# A minibinder against PurQ, swap by swap

The target was phosphoribosylformylglycinamidine synthase subunit PurQ from Novosphingobium aromaticivorans.

Target sequence: MAFTSAVITFPGSNCDRDMAVAIEQVCGGTVHRVWHGDADLPEGLDFIALPGGFSYGDYLRSGAMAARSPVMQAVVRAAERGVTVLGVCNGFQVLTEAGLLPGALMRNAGIRFVCRDVKLTVENNQSLFTAGYDAGQQITIPVAHHDGNYFADDATLDRIEGEGRVAFRYAEEVNGSARNIAGVLNDRGNVLGMMPHPERMIEAAHGGSDGRALFESVVRGLVEA

Starting binder sequence: SLRRLLRRLIKKNMKKYVLNSWEEIFNFFMEVVQEVMEEVEEEEDQVRVENVVVEVGLVVLNVWEAKGGNYEISEDFVLDALDEQF

Structure prediction before any mutation:
């Protein structure tokens, strides 16, 4: 009943509102806007979202410095206690730089900004974030990034694959990402990082609602568990 | 050279920032990245310069944190940290 979420606000963020609205509309409950300079999080959080679109987020490794923000120490501790965390675009980069997810995000192949709707395949529908999708379902969700090229060494990629930690895969090559990986889970399954923006595809006015099921999955899994 | 360019841009931007909070440090280094990317056209140099600037930023954050998170980072320290990348 009292579902409680936090949306982290990084400097100059312009996607945090879209994320907060998506969580309010789909998950309900209380959504806190938590400033990057806060060293503490509200108590009793069920769900933490790291949106993208912060200042300079289109440049290489802006997430490396963002991962060092005061709030991220609290986010890391919360994730280690099992709190559910979603990082989108720059937020995914922040999660890899903070050590909560494997791999790294690098400059897109061909050194190009990519801004379009992309088709994804749901590779694992058994996670907290994906239970509302069918296995192998194709969904359409937008991307907007310059540094969305996911990289990890072969041993790490084999482990991620073998442990079912690829949540989403691009249906076609988009940015050079290793094995077309678009979204990755941590080993425990409570942290998801993804480059596409599900918060921008939750209703027909967005051009589709394929992102909605991600948020529905999270709230149902945490409330109904 | 990339070193001389970066030194110039750092000196320029230090006039606009007081590096004593995470946000000021973040904005400063990202502004330097933005400006150098406008002047550097070669792909290899663009990758190199971004990595150098971020590495300097991380060194600055390490020192700033070690000082208790309330310490003004000097221009000389930033320039010295930059020079160590070359």
């Amino acid at each position: 009943m009292a579902f409680t979420s936090a949306v982290i606000t990084f400097p100059g963020s312009n996607c945090d509102r879209d994320m907060a609205v998506a969580i309010e509309q789909v998950c309900g409950g209380t959504v806190h806007r938590v400033w990057h300079g806060d060293a503490d999080l509200p108590e009793g959080l069920d769900f933490i979202a790291l949106p993208g679109g912060f200042s300079y987020g289109d440049y290489l490794r802006s997430g490396a410095m963002a991962a060092r923000s005061p709030v991220m120490q609290a986010v890391v501790r919360a994730a280690e206690r099992g709190v559910t965390v979603l990082g989108v675009c720059n937020g995914f980069q922040v999660l890899t730089e903070a050590g909560l997810l494997p791999g790294a995000l690098m400059r897109n192949a061909g050194i190009r900004f990519v801004c379009r709707d992309v088709k994804l395949t749901v590779e694992n529908n058994q996670s907290l974030f994906t239970a509302g999708y069918d296995a192998g379902q194709q969904i359409t969700i937008p991307v907007a990034h310059h540094d969305g090229n996911y990289f990890a060494d072969d041993a790490t990629l084999d482990r991620i694959e073998g442990e079912g930690r690829v949540a989403f895969r691009y249906a076609e090559e988009v940015n050079g990402s290793a094995r077309n990986i678009a979204g990755v889970l941590n080993d425990r399954g409570n942290v998801l990082g993804m480059m596409p923006h599900p918060e921008r595809m939750i209703e027909a006015a967005h051009g589709g609602s394929d992102g909605r099921a991600l948020f529905e999955s999270v709230v149902r899994g945490l409330v109904e568990a | 050279s990339l070193r001389r360019l970066l030194r110039r841009l750092i000196k320029k931007n230090m006039k606009k920032y007081v590096l004593n909070s995470w946000e000021e440090i973040f904005n400063f280094f990202m502004e330097v990245v933005q400006e150098v990317m406008e002047e550097v056209e070669e792909e290899e140099d663009q990758v190199r310069v971004e990595n150098v600037v971020v590495e300097v930023g991380l060194v600055v954050l390490n020192v700033w944190e070690a000082k208790g998170g309330n310490y003004e980072i000097s221009e000389d320290f930033v320039l010295d940290a930059l020079d160590e990348q070359f």

Nothing was measured: all structures and effects on binding were predicted by a model.

## F26M

The swap F26M, in the binder's second helix, sharply decreased predicted affinity relative to the starting design, which remained the reference. F26 had rested against the target's P11, F54 and M65, and with methionine the binder could not be placed reliably. This nonpolar patch may prefer a broad, rigid ring to a flexible chain.

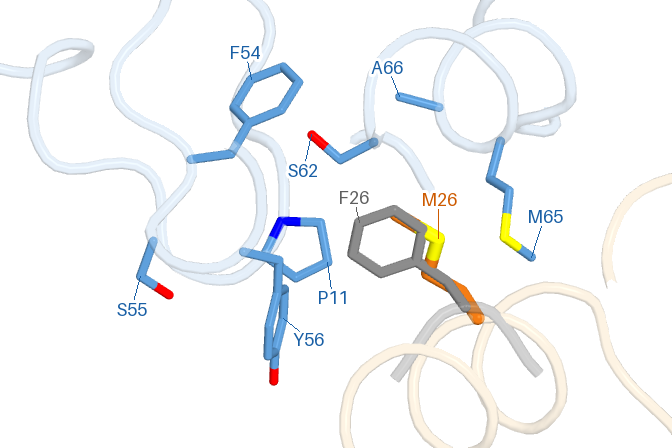
F26M near target P11, F54 and M65, with the old side chain gray, the new one orange and target residues blue. Only one of the repeated predictions is pictured each time, with dashes for its possible hydrogen bonds; the text follows the consensus of the predictions, so the two can differ.

## M30L, E31K and Q34E

Together, M30L, E31K and Q34E in the second helix had a negative predicted effect and were dropped. All the original residues had met target Y56, E31 through a hydrogen bond; M30 also touched target S62 and M65, and Q34 target Y59. The candidate had no dependable binding geometry. Disruption around Y56 was plausible, but no single swap could be blamed.

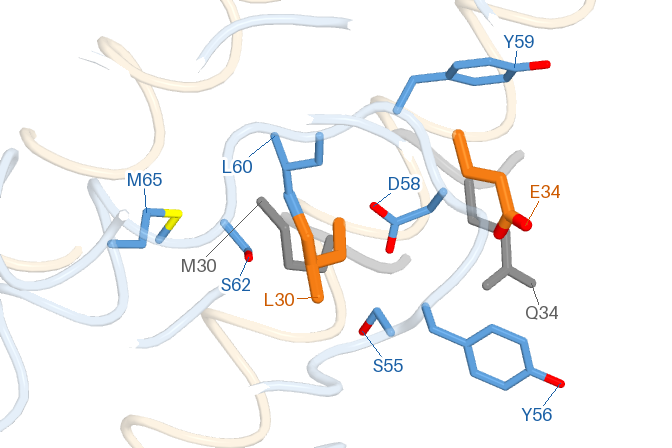
M30L and Q34E beside target Y56, Y59, S62 and M65.

## W22E and F26W

Predicted affinity decreased greatly with W22E and F26W, and the reference stood. W22, a helical turn from F26, had contacted target P11, H36, M65, A66 and R68 through P70, and hydrogen-bonded to the backbone of M65. No trustworthy complex emerged. Replacing that broad ring with a small, charged group was a likely cost, although the accompanying swap prevented a firm assignment.

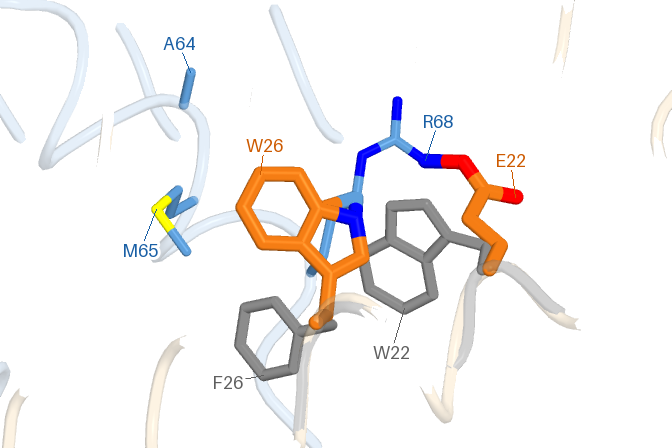
W22E and F26W with target A64, M65 and R68, the old binder overlaid on the new pose.

## N27D, E41D and G57A

The candidate carrying N27D, E41D and G57A showed decreased predicted affinity and was set aside. Binder D27, like N27, only grazed target P11 and Y56, while loop position 41 made no lasting contact. In the third helix, A57 settled against target M65, and binder W22 and E23 gained hydrogen bonds to the target's R68 backbone and W35, respectively. However, binder F26, F29 and V33 lost their respective contacts with target F54, M65 and Y59. The lost nonpolar packing may have outweighed the gains.

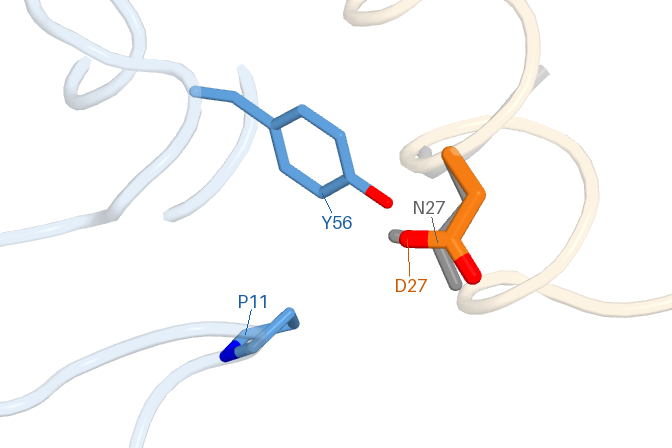
N27D beside target P11 and Y56.

## W22F, N27D and M30S

For W22F, N27D and M30S, the predicted effect was negative, and none was kept. Binder F22 still reached target H36 and R68 through P70, but lost P11, M65 and A66 and, lacking a ring NH, the backbone hydrogen bond. Binder S30 retained target Y56 but no longer reached S62 or M65. The salt bridge from binder E55 to target R61 also disappeared. New hydrogen bonds, from D27 to target Y56 and E23 to target W35, apparently did not compensate for the smaller side chains.

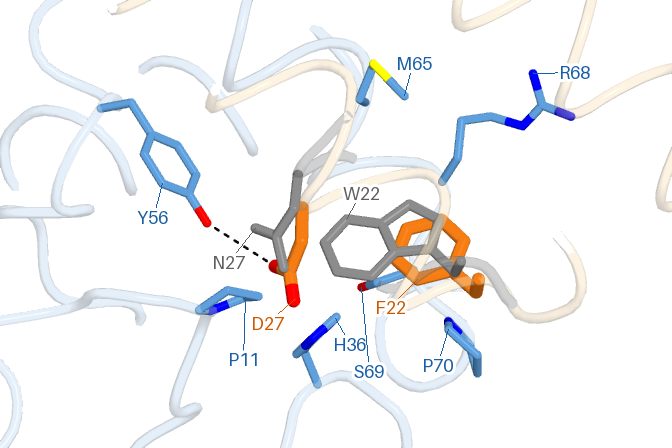
W22F and N27D among target H36, Y56, M65, R68 and P70.

## E23Y, F26L and N51I

Combining E23Y, F26L and N51I decreased predicted affinity steeply, leaving the reference unchanged. Binder E23 had hydrogen-bonded to target H36, while N51, in the third helix, had only brushed target L60 and R61. The new placement was too uncertain to interpret. As with F26M, a nonpolar chain had replaced the ring at 26, consistent with a need for an aromatic group, though the other swaps could have contributed.

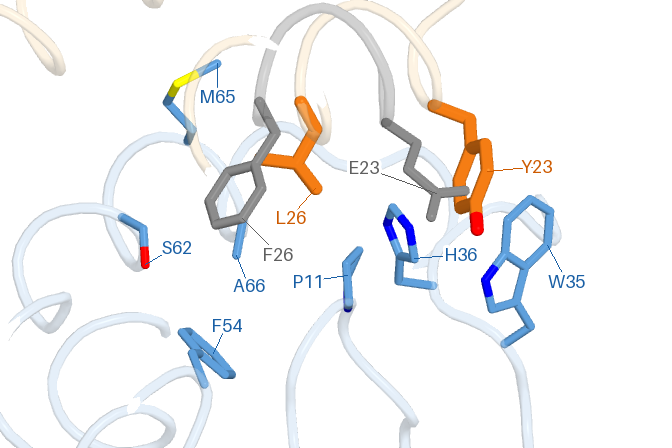
F26L and E23Y near target P11, W35, H36, F54 and M65.

## N62Y

On its own, N62Y in the third helix had a strongly negative predicted effect and was discarded. N62 had hydrogen-bonded to target R68, which also touched binder W22, L61 and E65. With tyrosine, no convincing bound arrangement was found. The bulky ring probably suited this crowded site less well than a short polar group.

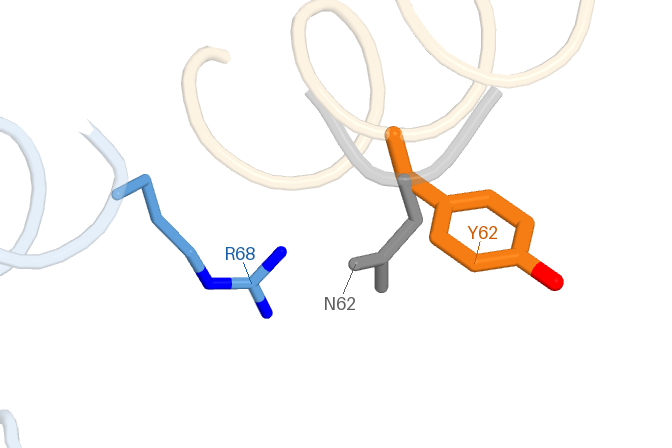
N62Y beside target R68.

## F26W, V36G and N62D

With F26W, V36G and N62D, predicted affinity increased slightly, and this candidate became the reference. W26 kept target P11 and M65, gave up F54, and added H36 and A66. Binder W22 released target P11 and M65 and hydrogen-bonded to H36, while binder E23 bonded to target W35. D62 turned the hydrogen bond with target R68 into a salt bridge, adding complementary charge without bulk. Position 36 had no stable target contact before or after.

Either the larger ring or the charge could have helped, but neither was isolated. That W26 was tolerated here suggested that W22E had driven the earlier loss.

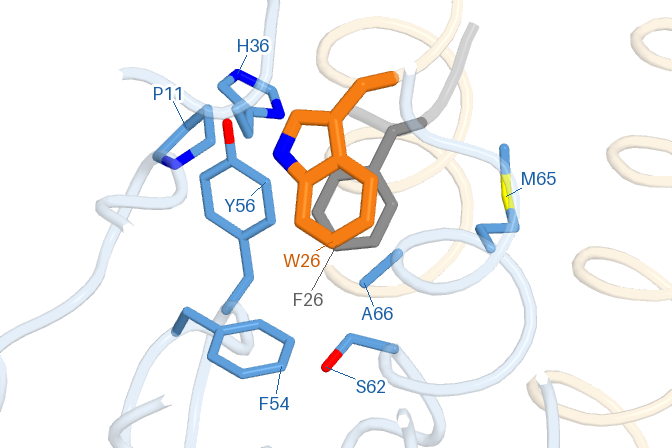
F26W among target P11, H36, F54, M65 and A66.

## E43L

The swap E43L left predicted affinity essentially unchanged and was not adopted. At this third-helix position, both glutamate and leucine lay against target I111, suggesting that the contact did not depend on charge. Elsewhere, binder W22 regained target P11 and M65 but lost its R68 contact and H36 hydrogen bond.

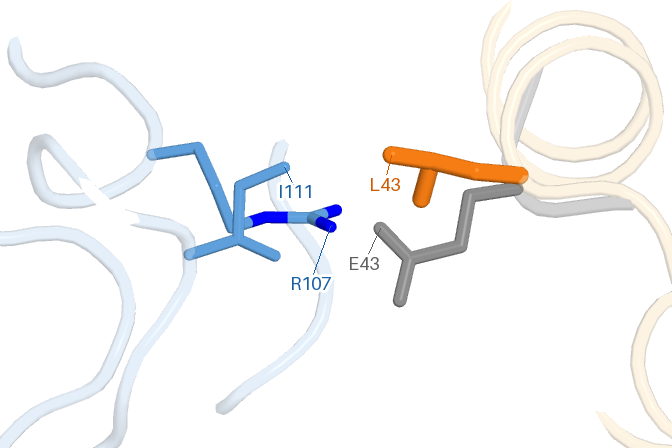
E43L near target R107 and I111, with the old binder superimposed on the new pose.

## W22H and L61E

A large decrease in predicted affinity followed W22H and L61E, so the reference held. W22 had covered target H36 and R68 through P70, and L61, in the third helix, had leaned on target M65 and R68. The candidate's position on the target was unresolved. Histidine offered less surface and glutamate put charge at a nonpolar contact; either may have been costly.

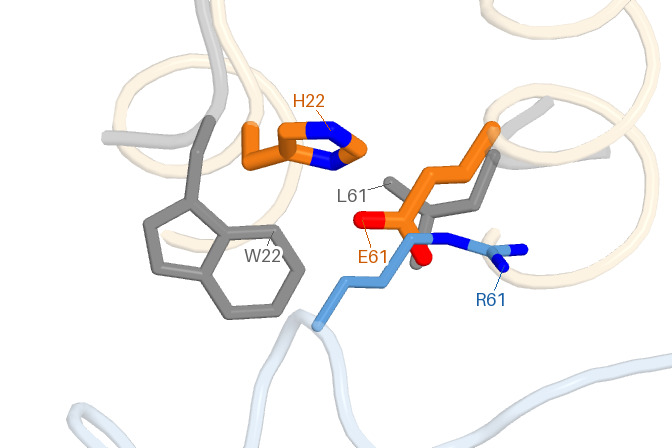
W22H and L61E with target R61, the old binder aligned to the new pose.

## W22M, E23T and L61Q

The predicted effect of W22M, E23T and L61Q was strongly negative, and the swaps were dropped. They removed the ring at 22, shortened the residue that had hydrogen-bonded to target W35, and made position 61 polar. Without a reliable complex, the causes could not be separated, but weaker packing around target M65 and R68 would fit both this candidate and the previous one.

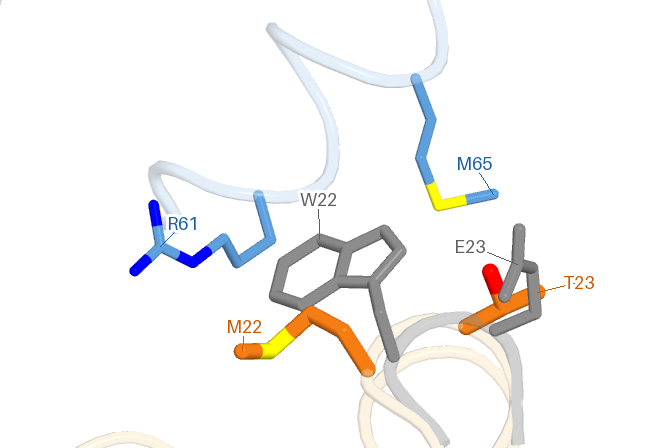
W22M and E23T with target R61 and M65, the old binder overlaid on the new pose.

## V59K

The single swap V59K increased predicted affinity and joined the reference. Neither valine nor lysine at this third-helix position engaged the target consistently. A hydrogen bond appeared elsewhere, between binder E43 and the backbone of target G110. Direct contacts did not explain the gain; lysine may have favored the helix or eased the binder's excess negative charge.

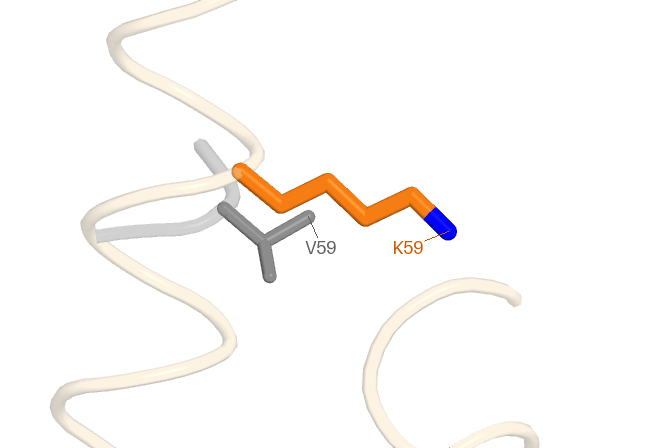
V59K, with no target residue near enough to be drawn.

## W22V and W26M

Predicted affinity decreased markedly with W22V and W26M, and neither was retained. V22 touched only target P70, giving up H36, M65, R68 and S69. M26 contacted target P11, H36 and M65 but lost S62 and A66. Farther along, binder M30 and Q34 left target Y56 and formed backbone hydrogen bonds with Y59. Removing both rings appeared to let the second helix shift.

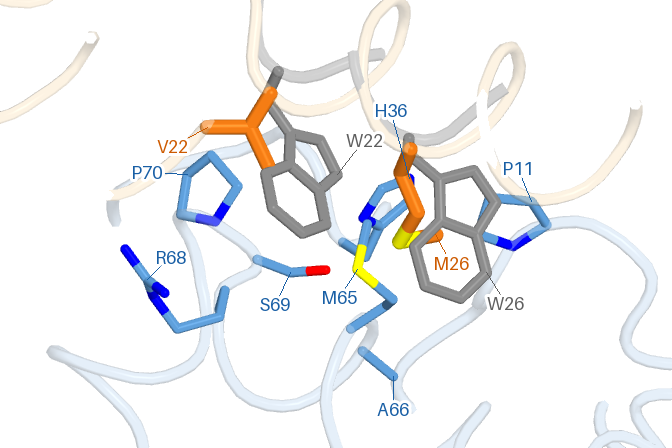
W26M and W22V near target P11, H36, M65, R68 and P70.

## W22E and V47E

Pairing W22E with V47E had a large negative predicted effect, and the reference stayed. Binder V47, in the third helix, had only skimmed target R107, whereas W22 had made extensive contact around target H36 and R68. The candidate could not be positioned with confidence. Loss of the tryptophan was the likelier cause, in keeping with the other swaps at 22.

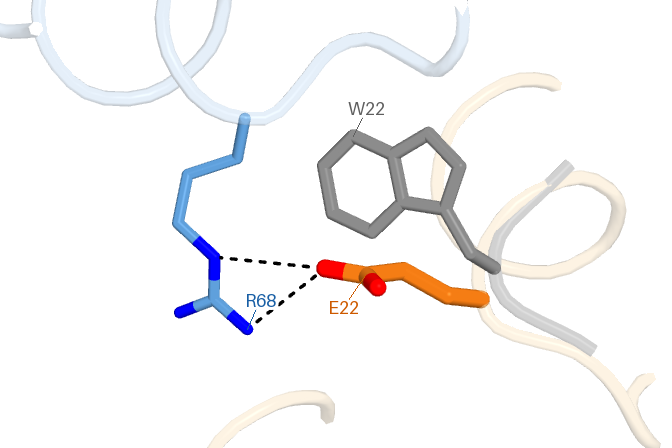
W22E near target R68, with the old binder superimposed on the new pose.

## I10V and V33L

The predicted effect of I10V and V33L was positive, and both were kept. Position 10, in the first helix, had no sustained target contact in either form. In the second helix, L33 lost the contact V33 had made with target Y59. Binder E43 exchanged its bond to target G110 for packing against I111, while W26 lost target S62 and Q34 lost target Y59. These contacts did not account for the gain, which may have arisen within the binder's fold.

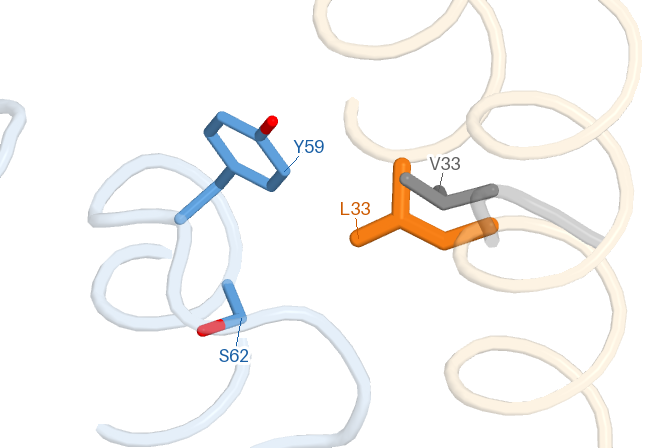
V33L near target Y59 and S62.

## The design with I10V, F26W, V33L, V36G, V59K and N62D

That last candidate was the best overall, with a confidently modelled interface and far higher predicted affinity than the start.

Final binder sequence: SLRRLLRRLVKKNMKKYVLNSWEEIWNFFMEVLQEGMEEVEEEEDQVRVENVVVEVGLKVLDVWEAKGGNYEISEDFVLDALDEQF

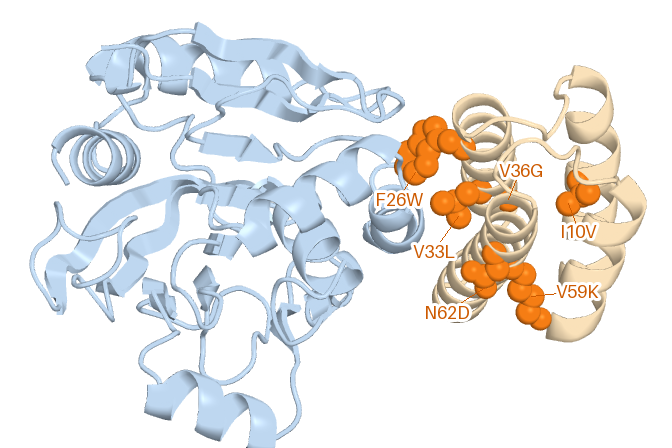
The final complex, with the target pale blue, the binder pale orange and side chains that differ from the start as orange spheres.

The predictions favored large aromatic side chains on the binder's second helix: W22 against target H36 and R68 through P70, and W26 against target F10, P11, H36, M65 and A66, with phenylalanine also workable at 26. Nonpolar F29, M30 and M37 extended the packing over target M65, Y56 and Y59, while E23 hydrogen-bonded to target W35.

On the third helix, the favored design met the target's arginines with acids: E50 with R107, E55 with R61, and D62 and E65 with R68. Between them, nonpolar V54, L58 and L61 covered target R61, A64, M65 and R68. Several of these positions were never varied, so their roles rested on the modelled structure alone. Away from direct contact, lysine was preferred to valine at 59.

The predictions argued most directly against methionine at 26 and tyrosine at 62. Replacing W22, making L61 polar or altering the binder residues around target Y56 was also disfavored, though only in combined swaps. Overall, they favored aromatic anchors on one helix and, on its neighbor, nonpolar packing flanked by carboxylates facing the target's arginines.